# Tuning a nanobody against a tick CUB domain

The target is a CUB domain-containing protein from the hard ticks, Ixodidae, and the sequence may cover just one domain. The site is a face of β-strands with loops along its edges.

Target: MEFITTPRFPDDYPPNTDCVWIIEPDVWGTQVKLNFSSFSLEDNCSVDWLDVKSGSNGLAPSVNHYCGQRNPSTLIGTAFMLIFHSDSVGSAKGFNISISAVGLGE

Starting nanobody: QVQLQESGGGLVQPGGSLRLSCAASGSVSNINIMGWYRQAPGKQRELVAAITIKGSTYYADSVKGRFTISRDNAKNTVYLQMNSLKPEDTAVYYCTAQEKYHTGPYWGQGTQVTVSS

All structures and outcomes here are model predictions, and experiments might disagree. Numbering is sequential along each chain, with no antibody scheme.

Initially, binder I33, L47 and T52 cover a hydrophobic patch of target V20, W21, I22 and I83. Around it, binder R45, K54 and K100 form salt bridges with target D18, D26 and E2, respectively. Each round mutates the incumbent, the best design so far.

## Round 1: N to F at position 32, K to R at position 54

In silico, affinity declines relative to the starting design. Binder N32 only grazes target I22, while binder K54 pairs with target D26. Arginine keeps the charge, but the variant cannot be placed reliably, leaving the loss unexplained.

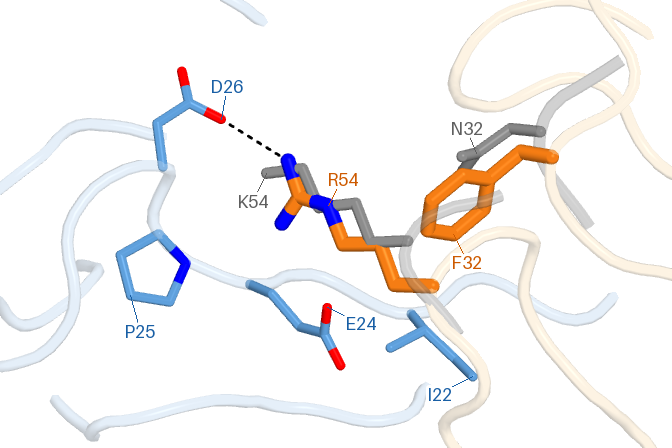
N to F at 32 and K to R at 54 near target I22 and D26, with old side chains gray, new ones orange and target residues blue. In every panel, a dashed line is a polar contact in that particular model; some don't hold up in repeat predictions, and the text doesn't count them.

## Round 2: T to E at position 52, Y to H at position 58

The predicted effect is much weaker binding. Binder T52 rests on target I22, and binder Y58 hydrogen-bonds to target K53 while leaning on M81. No dependable pose emerges, though glutamate might be repelled by target E24 nearby.

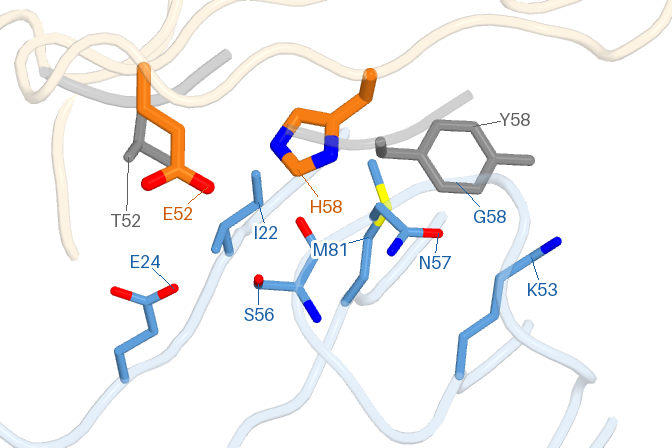
T to E at 52 and Y to H at 58, with target I22, E24, K53 and M81.

## Round 3: K to V at position 54, Y to W at position 58

Relative to the incumbent, this pair greatly weakens the predicted association. Valine cannot form the salt bridge to target D26, and tryptophan lacks tyrosine's hydroxyl for target K53. With the pose uncertain, either could matter.

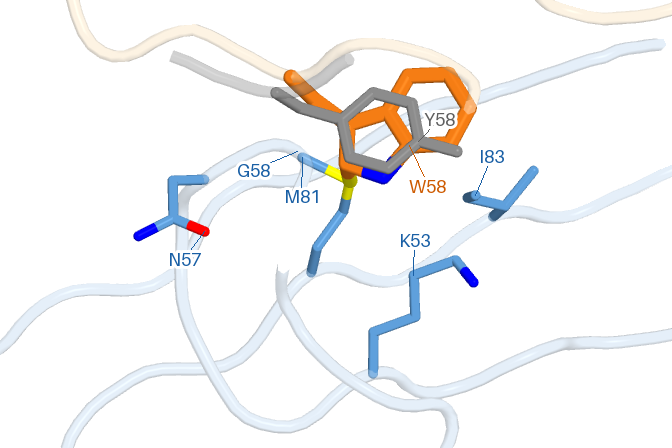
Y to W at 58, with target K53, M81 and I83.

## Round 4: T to R at position 52, K to V at position 54

The computed change in binding is a large decrease, with no trustworthy pose. Target D26 again loses its lysine partner, and arginine may be too long for threonine's place against target I22.

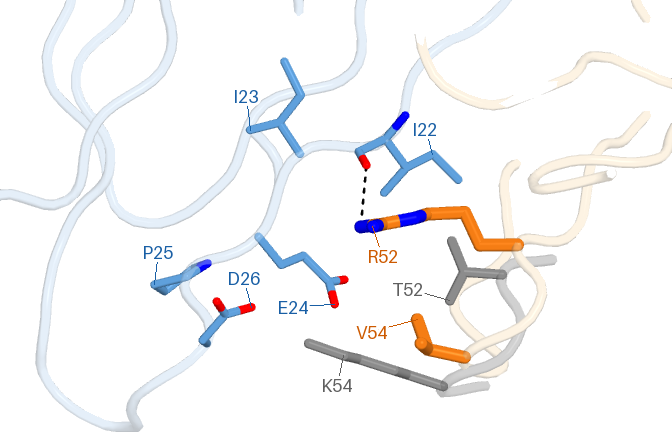
T to R at 52 and K to V at 54, near target I22 and D26.

## Round 5: K to R at position 54, K to A at position 100

Modelled affinity falls below the incumbent's. The binder's two lysines pair with target D26 and E2. The variant's placement is unclear, but arginine could keep the first bridge, whereas alanine must give up the second.

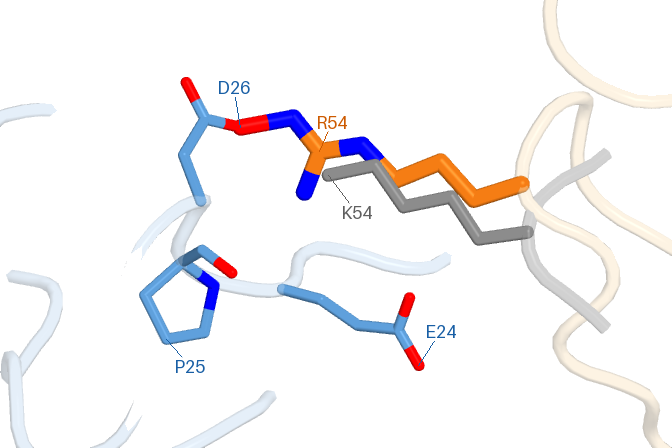
K to R at 54, with target E24, P25 and D26.

## Round 6: T to S at position 52, Y to H at position 101

Binding is expected to get stronger, and both mutations enter the incumbent. Binder S52 stays against target I22 and adds a hydrogen bond to E24, perhaps because losing the methyl frees its hydroxyl to turn. Binder H101 loses tyrosine's hold on target E2, and binder I33 slips off target V20 and W21. The new bond could explain the gain, although neither mutation is tested alone.

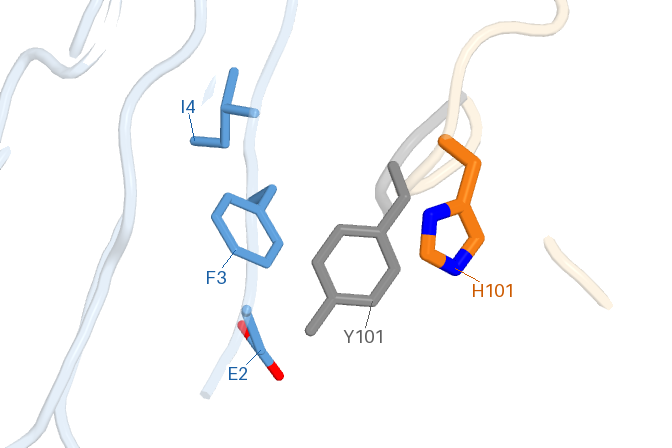
Y to H at 101, beside target E2, F3 and I4.

## Round 7: S to Q at position 56, T to L at position 57

These mutations sharply weaken the modelled association. Binder S56 hydrogen-bonds to target E24, while binder T57 just brushes the target's own S56. Glutamine may overshoot a bond suited to serine, but there is no reliable structure to check.

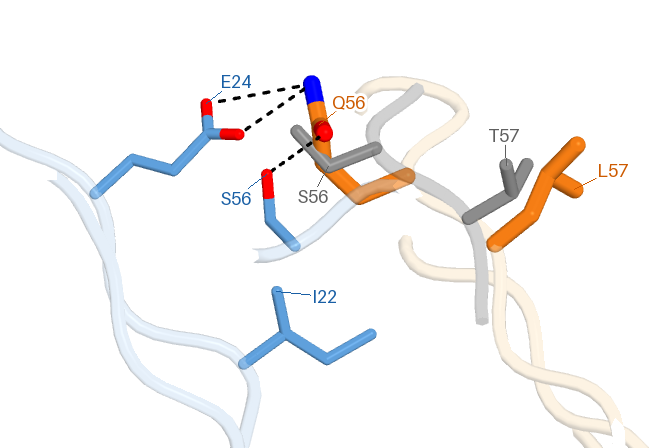
S to Q at 56 and T to L at 57, with target E24 and S56.

## Round 8: A to L at position 50, Y to Q at position 58

The prediction is a large drop in binding, without a settled pose. Leucine could crowd target I22, which binder A50 skims, and glutamine removes the ring lying against target G58 and M81.

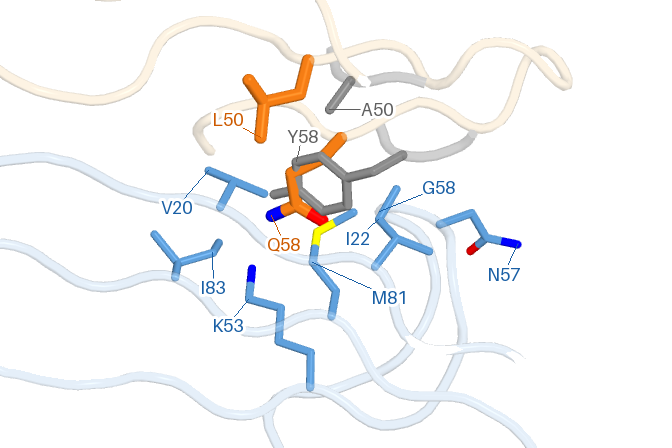
A to L at 50 and Y to Q at 58, near target I22, K53 and M81.

## Round 9: I to V at position 51, Y to P at position 58

Computed affinity declines. Binder V51 loses isoleucine's faint contact with target I22. Binder P58 nestles against target I22, G58 and M81 but cannot hydrogen-bond to K53, and binder L47 leaves target V20. A new bond from binder H101 to the backbone of target F3 apparently fails to compensate.

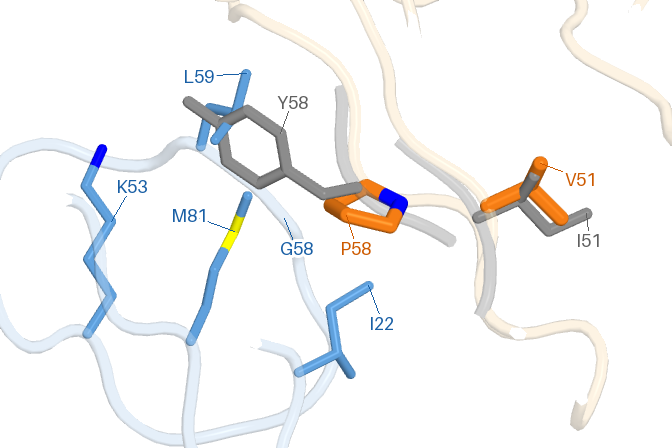
I to V at 51 and Y to P at 58, with target I22, K53 and M81.

## Round 10: I to R at position 33, Q to L at position 98

Binding is predicted to become far weaker, and the modelled pose is doubtful. Arginine would bring charge against hydrophobic target I22, while leucine cannot reproduce glutamine's hydrogen bond to the backbone of target V20.

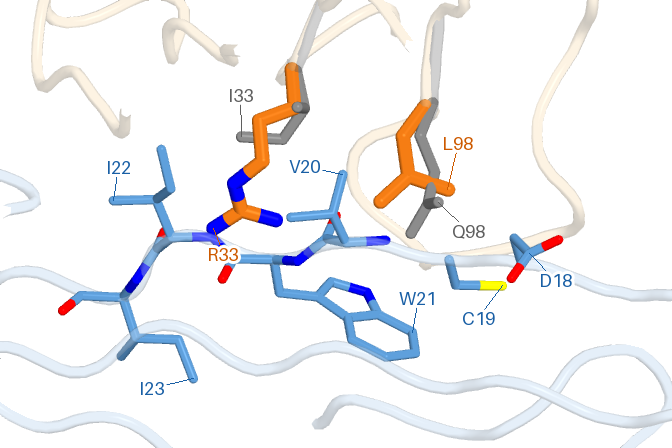
I to R at 33 and Q to L at 98, laid onto the earlier pose near target V20 and I22.

## Round 11: S to D at position 56, K to R at position 100

Against the incumbent, the predicted association weakens greatly, leaving no clear pose. Arginine could preserve lysine's salt bridge to target E2. Aspartate would face target E24 with a like charge, a plausible but unisolated cause.

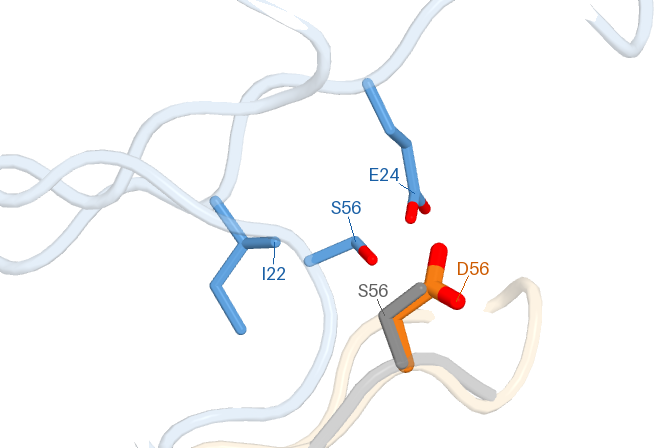
S to D at 56, laid onto the earlier pose beside target E24.

## Round 12: S to T at position 52, T to S at position 57, Y to L at position 58

The computed result is a decrease in binding. Binder position 57 hardly engages the target, but threonine at 52 may forfeit the bond to target E24, and leucine cannot bond to target K53. The pose is too uncertain to say more.

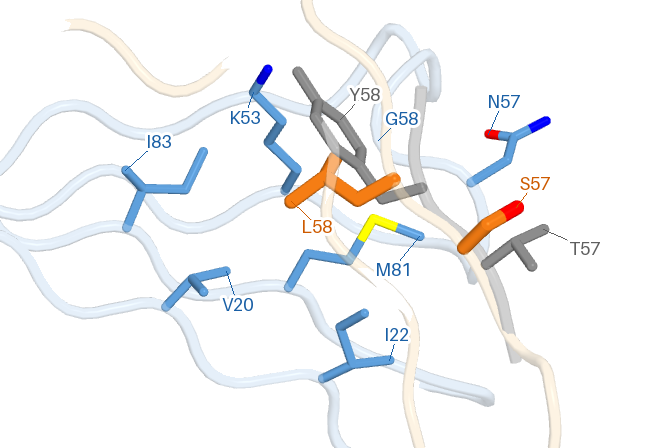
T to S at 57 and Y to L at 58, with target K53, G58 and M81.

## Round 13: T to A at position 57, H to S at position 102

In silico, affinity is about level with the incumbent, which stays. Binder position 57 trades a glancing contact with target S56 for one with N57. Binder S102 only skims target T5 and W21, so histidine's hydrogen bond and packing with T5 seem dispensable.

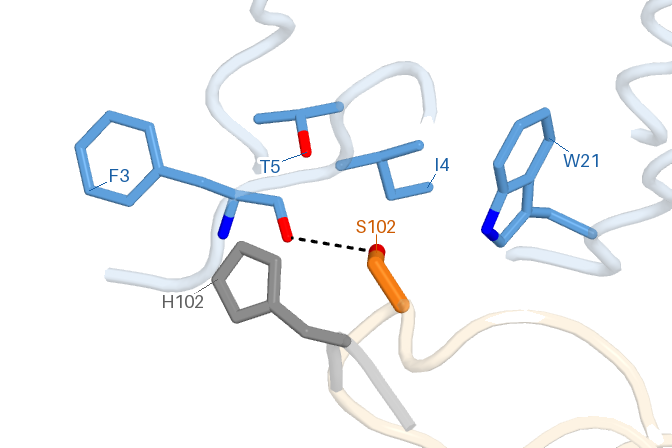
H to S at 102 near target T5 and W21, with the old binder laid onto the new pose.

## Round 14: I to R at position 33, K to L at position 100

The expected effect is much weaker binding, with no convincing pose. Leucine removes the charge that pairs with target E2. Both variants with binder R33 fare badly, suggesting that target I22 prefers a nonpolar neighbour, though each carries another mutation.

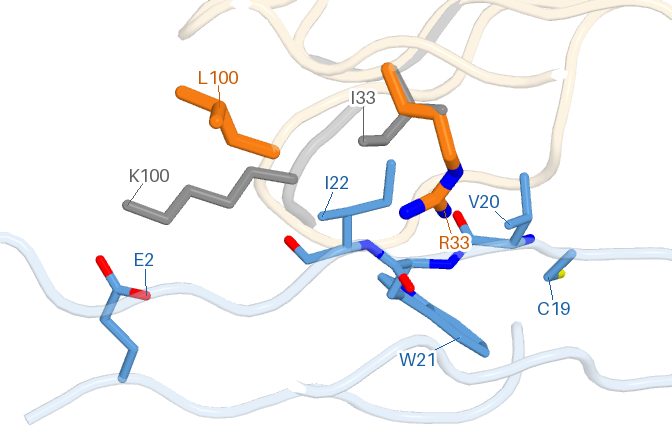
I to R at 33 and K to L at 100, laid onto the earlier pose near target E2 and I22.

## Round 15: Y to D at position 59, H to K at position 102

This pair severely weakens the computed association and leaves the pose unresolved. Binder Y59 merely grazes target G58, and binder H102's contact with target T5 looks expendable from round 13. The lost contacts do not explain this result.

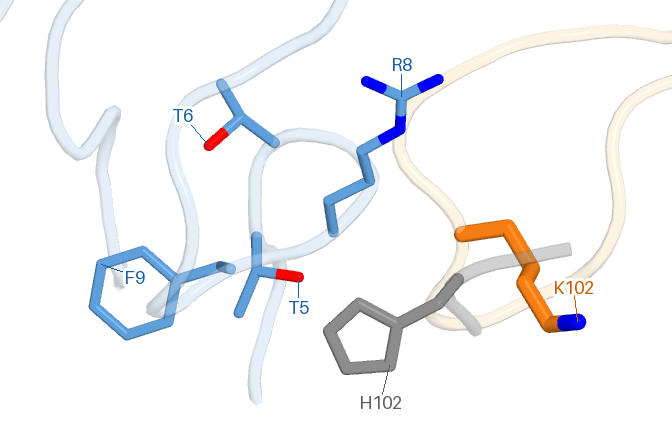
H to K at 102, laid onto the earlier pose near target T5 and R8.

## Round 16: N to Y at position 32, T to S at positions 57 and 103

The predicted change in binding is a large increase, and all three mutations carry forward. Binder positions 32 and 103 previously lack lasting contacts; now Y32 hydrogen-bonds to target E24, and S103 fits against target P7 and W21. Tyrosine's reach and serine's compactness may both help, but credit cannot be divided. Binder S57 remains marginal, brushing target M81.

The pose also shifts. Binder I33 regains target W21, binder Y37 bonds to the backbone of target D18, and binder Q44 meets target N16. The salt bridges to target D18 and D26 disappear, as does binder Q98's packing against target C19.

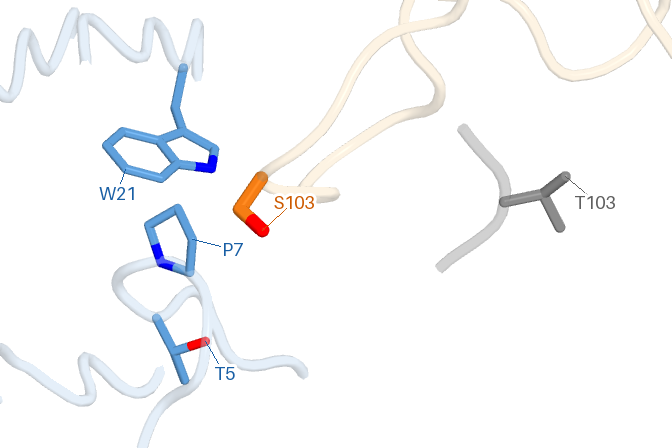
T to S at 103 near target P7 and W21, with the old binder laid onto the new pose.

## Round 17: K to R at position 54, H to S at position 102

Modelled affinity drops below the new incumbent's. Local contacts do not explain it: binder R54 keeps lysine's contacts with target E24 and P25, and binder S102 keeps a backbone hydrogen bond to target W21. The framework rearranges, however. At target D18, hydrogen bonds from binder Y37 and L47 give way to an R45 salt bridge and W107 packing, possibly a poor exchange.

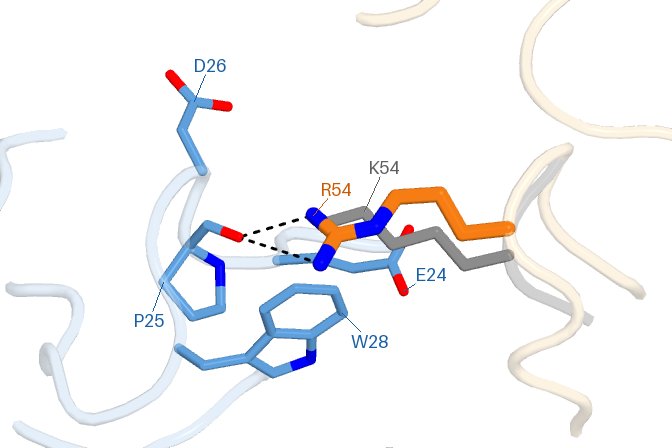
K to R at 54, beside target E24, P25, D26 and W28.

## Round 18: V to T at position 28, H to Y at position 101

Binding is predicted to strengthen, and both mutations are kept. Binder position 28 makes no persistent contact either way. Binder Y101 gives up histidine's hydrogen bond to target E2 but still lies against E2, I4 and I99, adding I23. Binder K100 gains a bond to the backbone of target E24. This reverses a round 6 mutation, and the larger ring may suit the isoleucines it meets in the shifted pose.

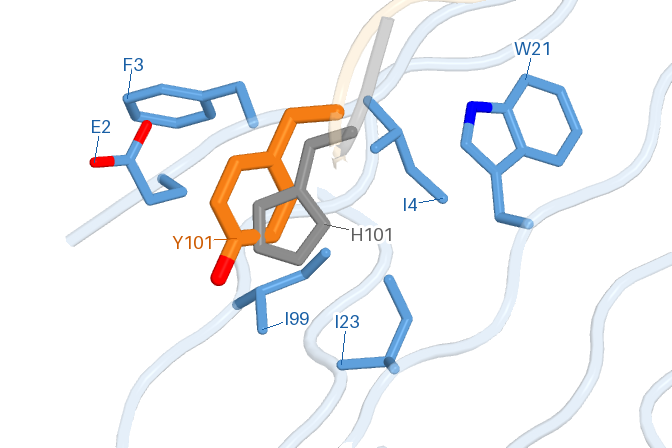
H to Y at 101, among target E2, I4, I23 and I99.

## Round 19: S to R at position 52, S to F at position 56, S to P at position 103

Relative to the incumbent, the predicted association is far weaker, with no credible pose. Binder S52 and S56 both hydrogen-bond to target E24, where bulky replacements probably do not fit. Proline may also distort the binder's loop at target P7 and W21.

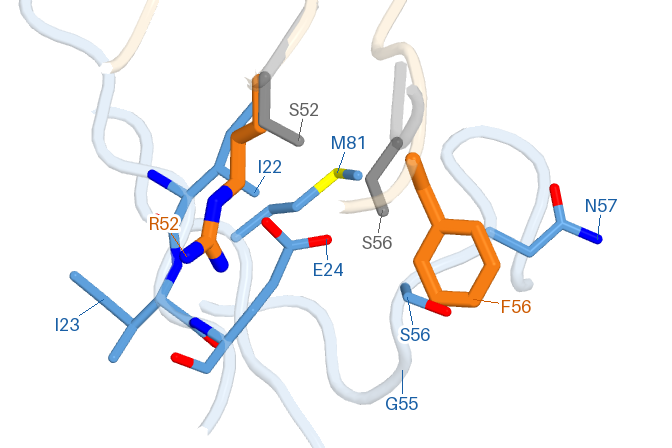
S to R at 52 and S to F at 56, laid onto the earlier pose near target I22 and E24.

## The final design

The round 18 design is the best overall, with a confidently modelled interface and far stronger predicted binding than the start. It carries V to T at position 28, N to Y at 32, and T to S at 52, 57 and 103.

Final nanobody: QVQLQESGGGLVQPGGSLRLSCAASGSTSNIYIMGWYRQAPGKQRELVAAISIKGSSYYADSVKGRFTISRDNAKNTVYLQMNSLKPEDTAVYYCTAQEKYHSGPYWGQGTQVTVSS

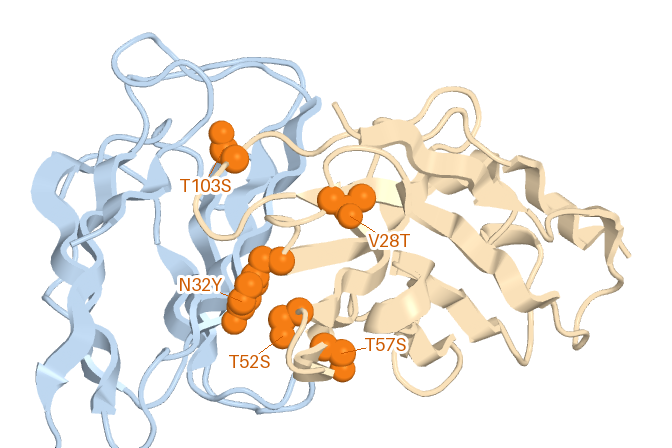
The final complex, with the target pale blue, the binder pale orange and side chains that differ from the start as orange spheres.

## What this target wants

The predictions favor hydroxyl donors around target E24: small serines at binder positions 52 and 56, and tyrosine at 32. They favor nonpolar cover for target V20, W21 and I22 from binder I33, L47 and A50, with compact S103 beside target P7. Binder tyrosines flank this patch, Y58 against target K53 and I83, and Y101 against target I4, I23 and I99. Binder Y37, K54 and Q98 hydrogen-bond to the target's backbone, while binder K100 supplies a positive charge for target D26.

In the binder, the predictions argue against bulk or charge at 52 and 56, arginine at 33, and replacing K54 or Y58. Every mutation is tested in company, so each of these preferences remains an inference.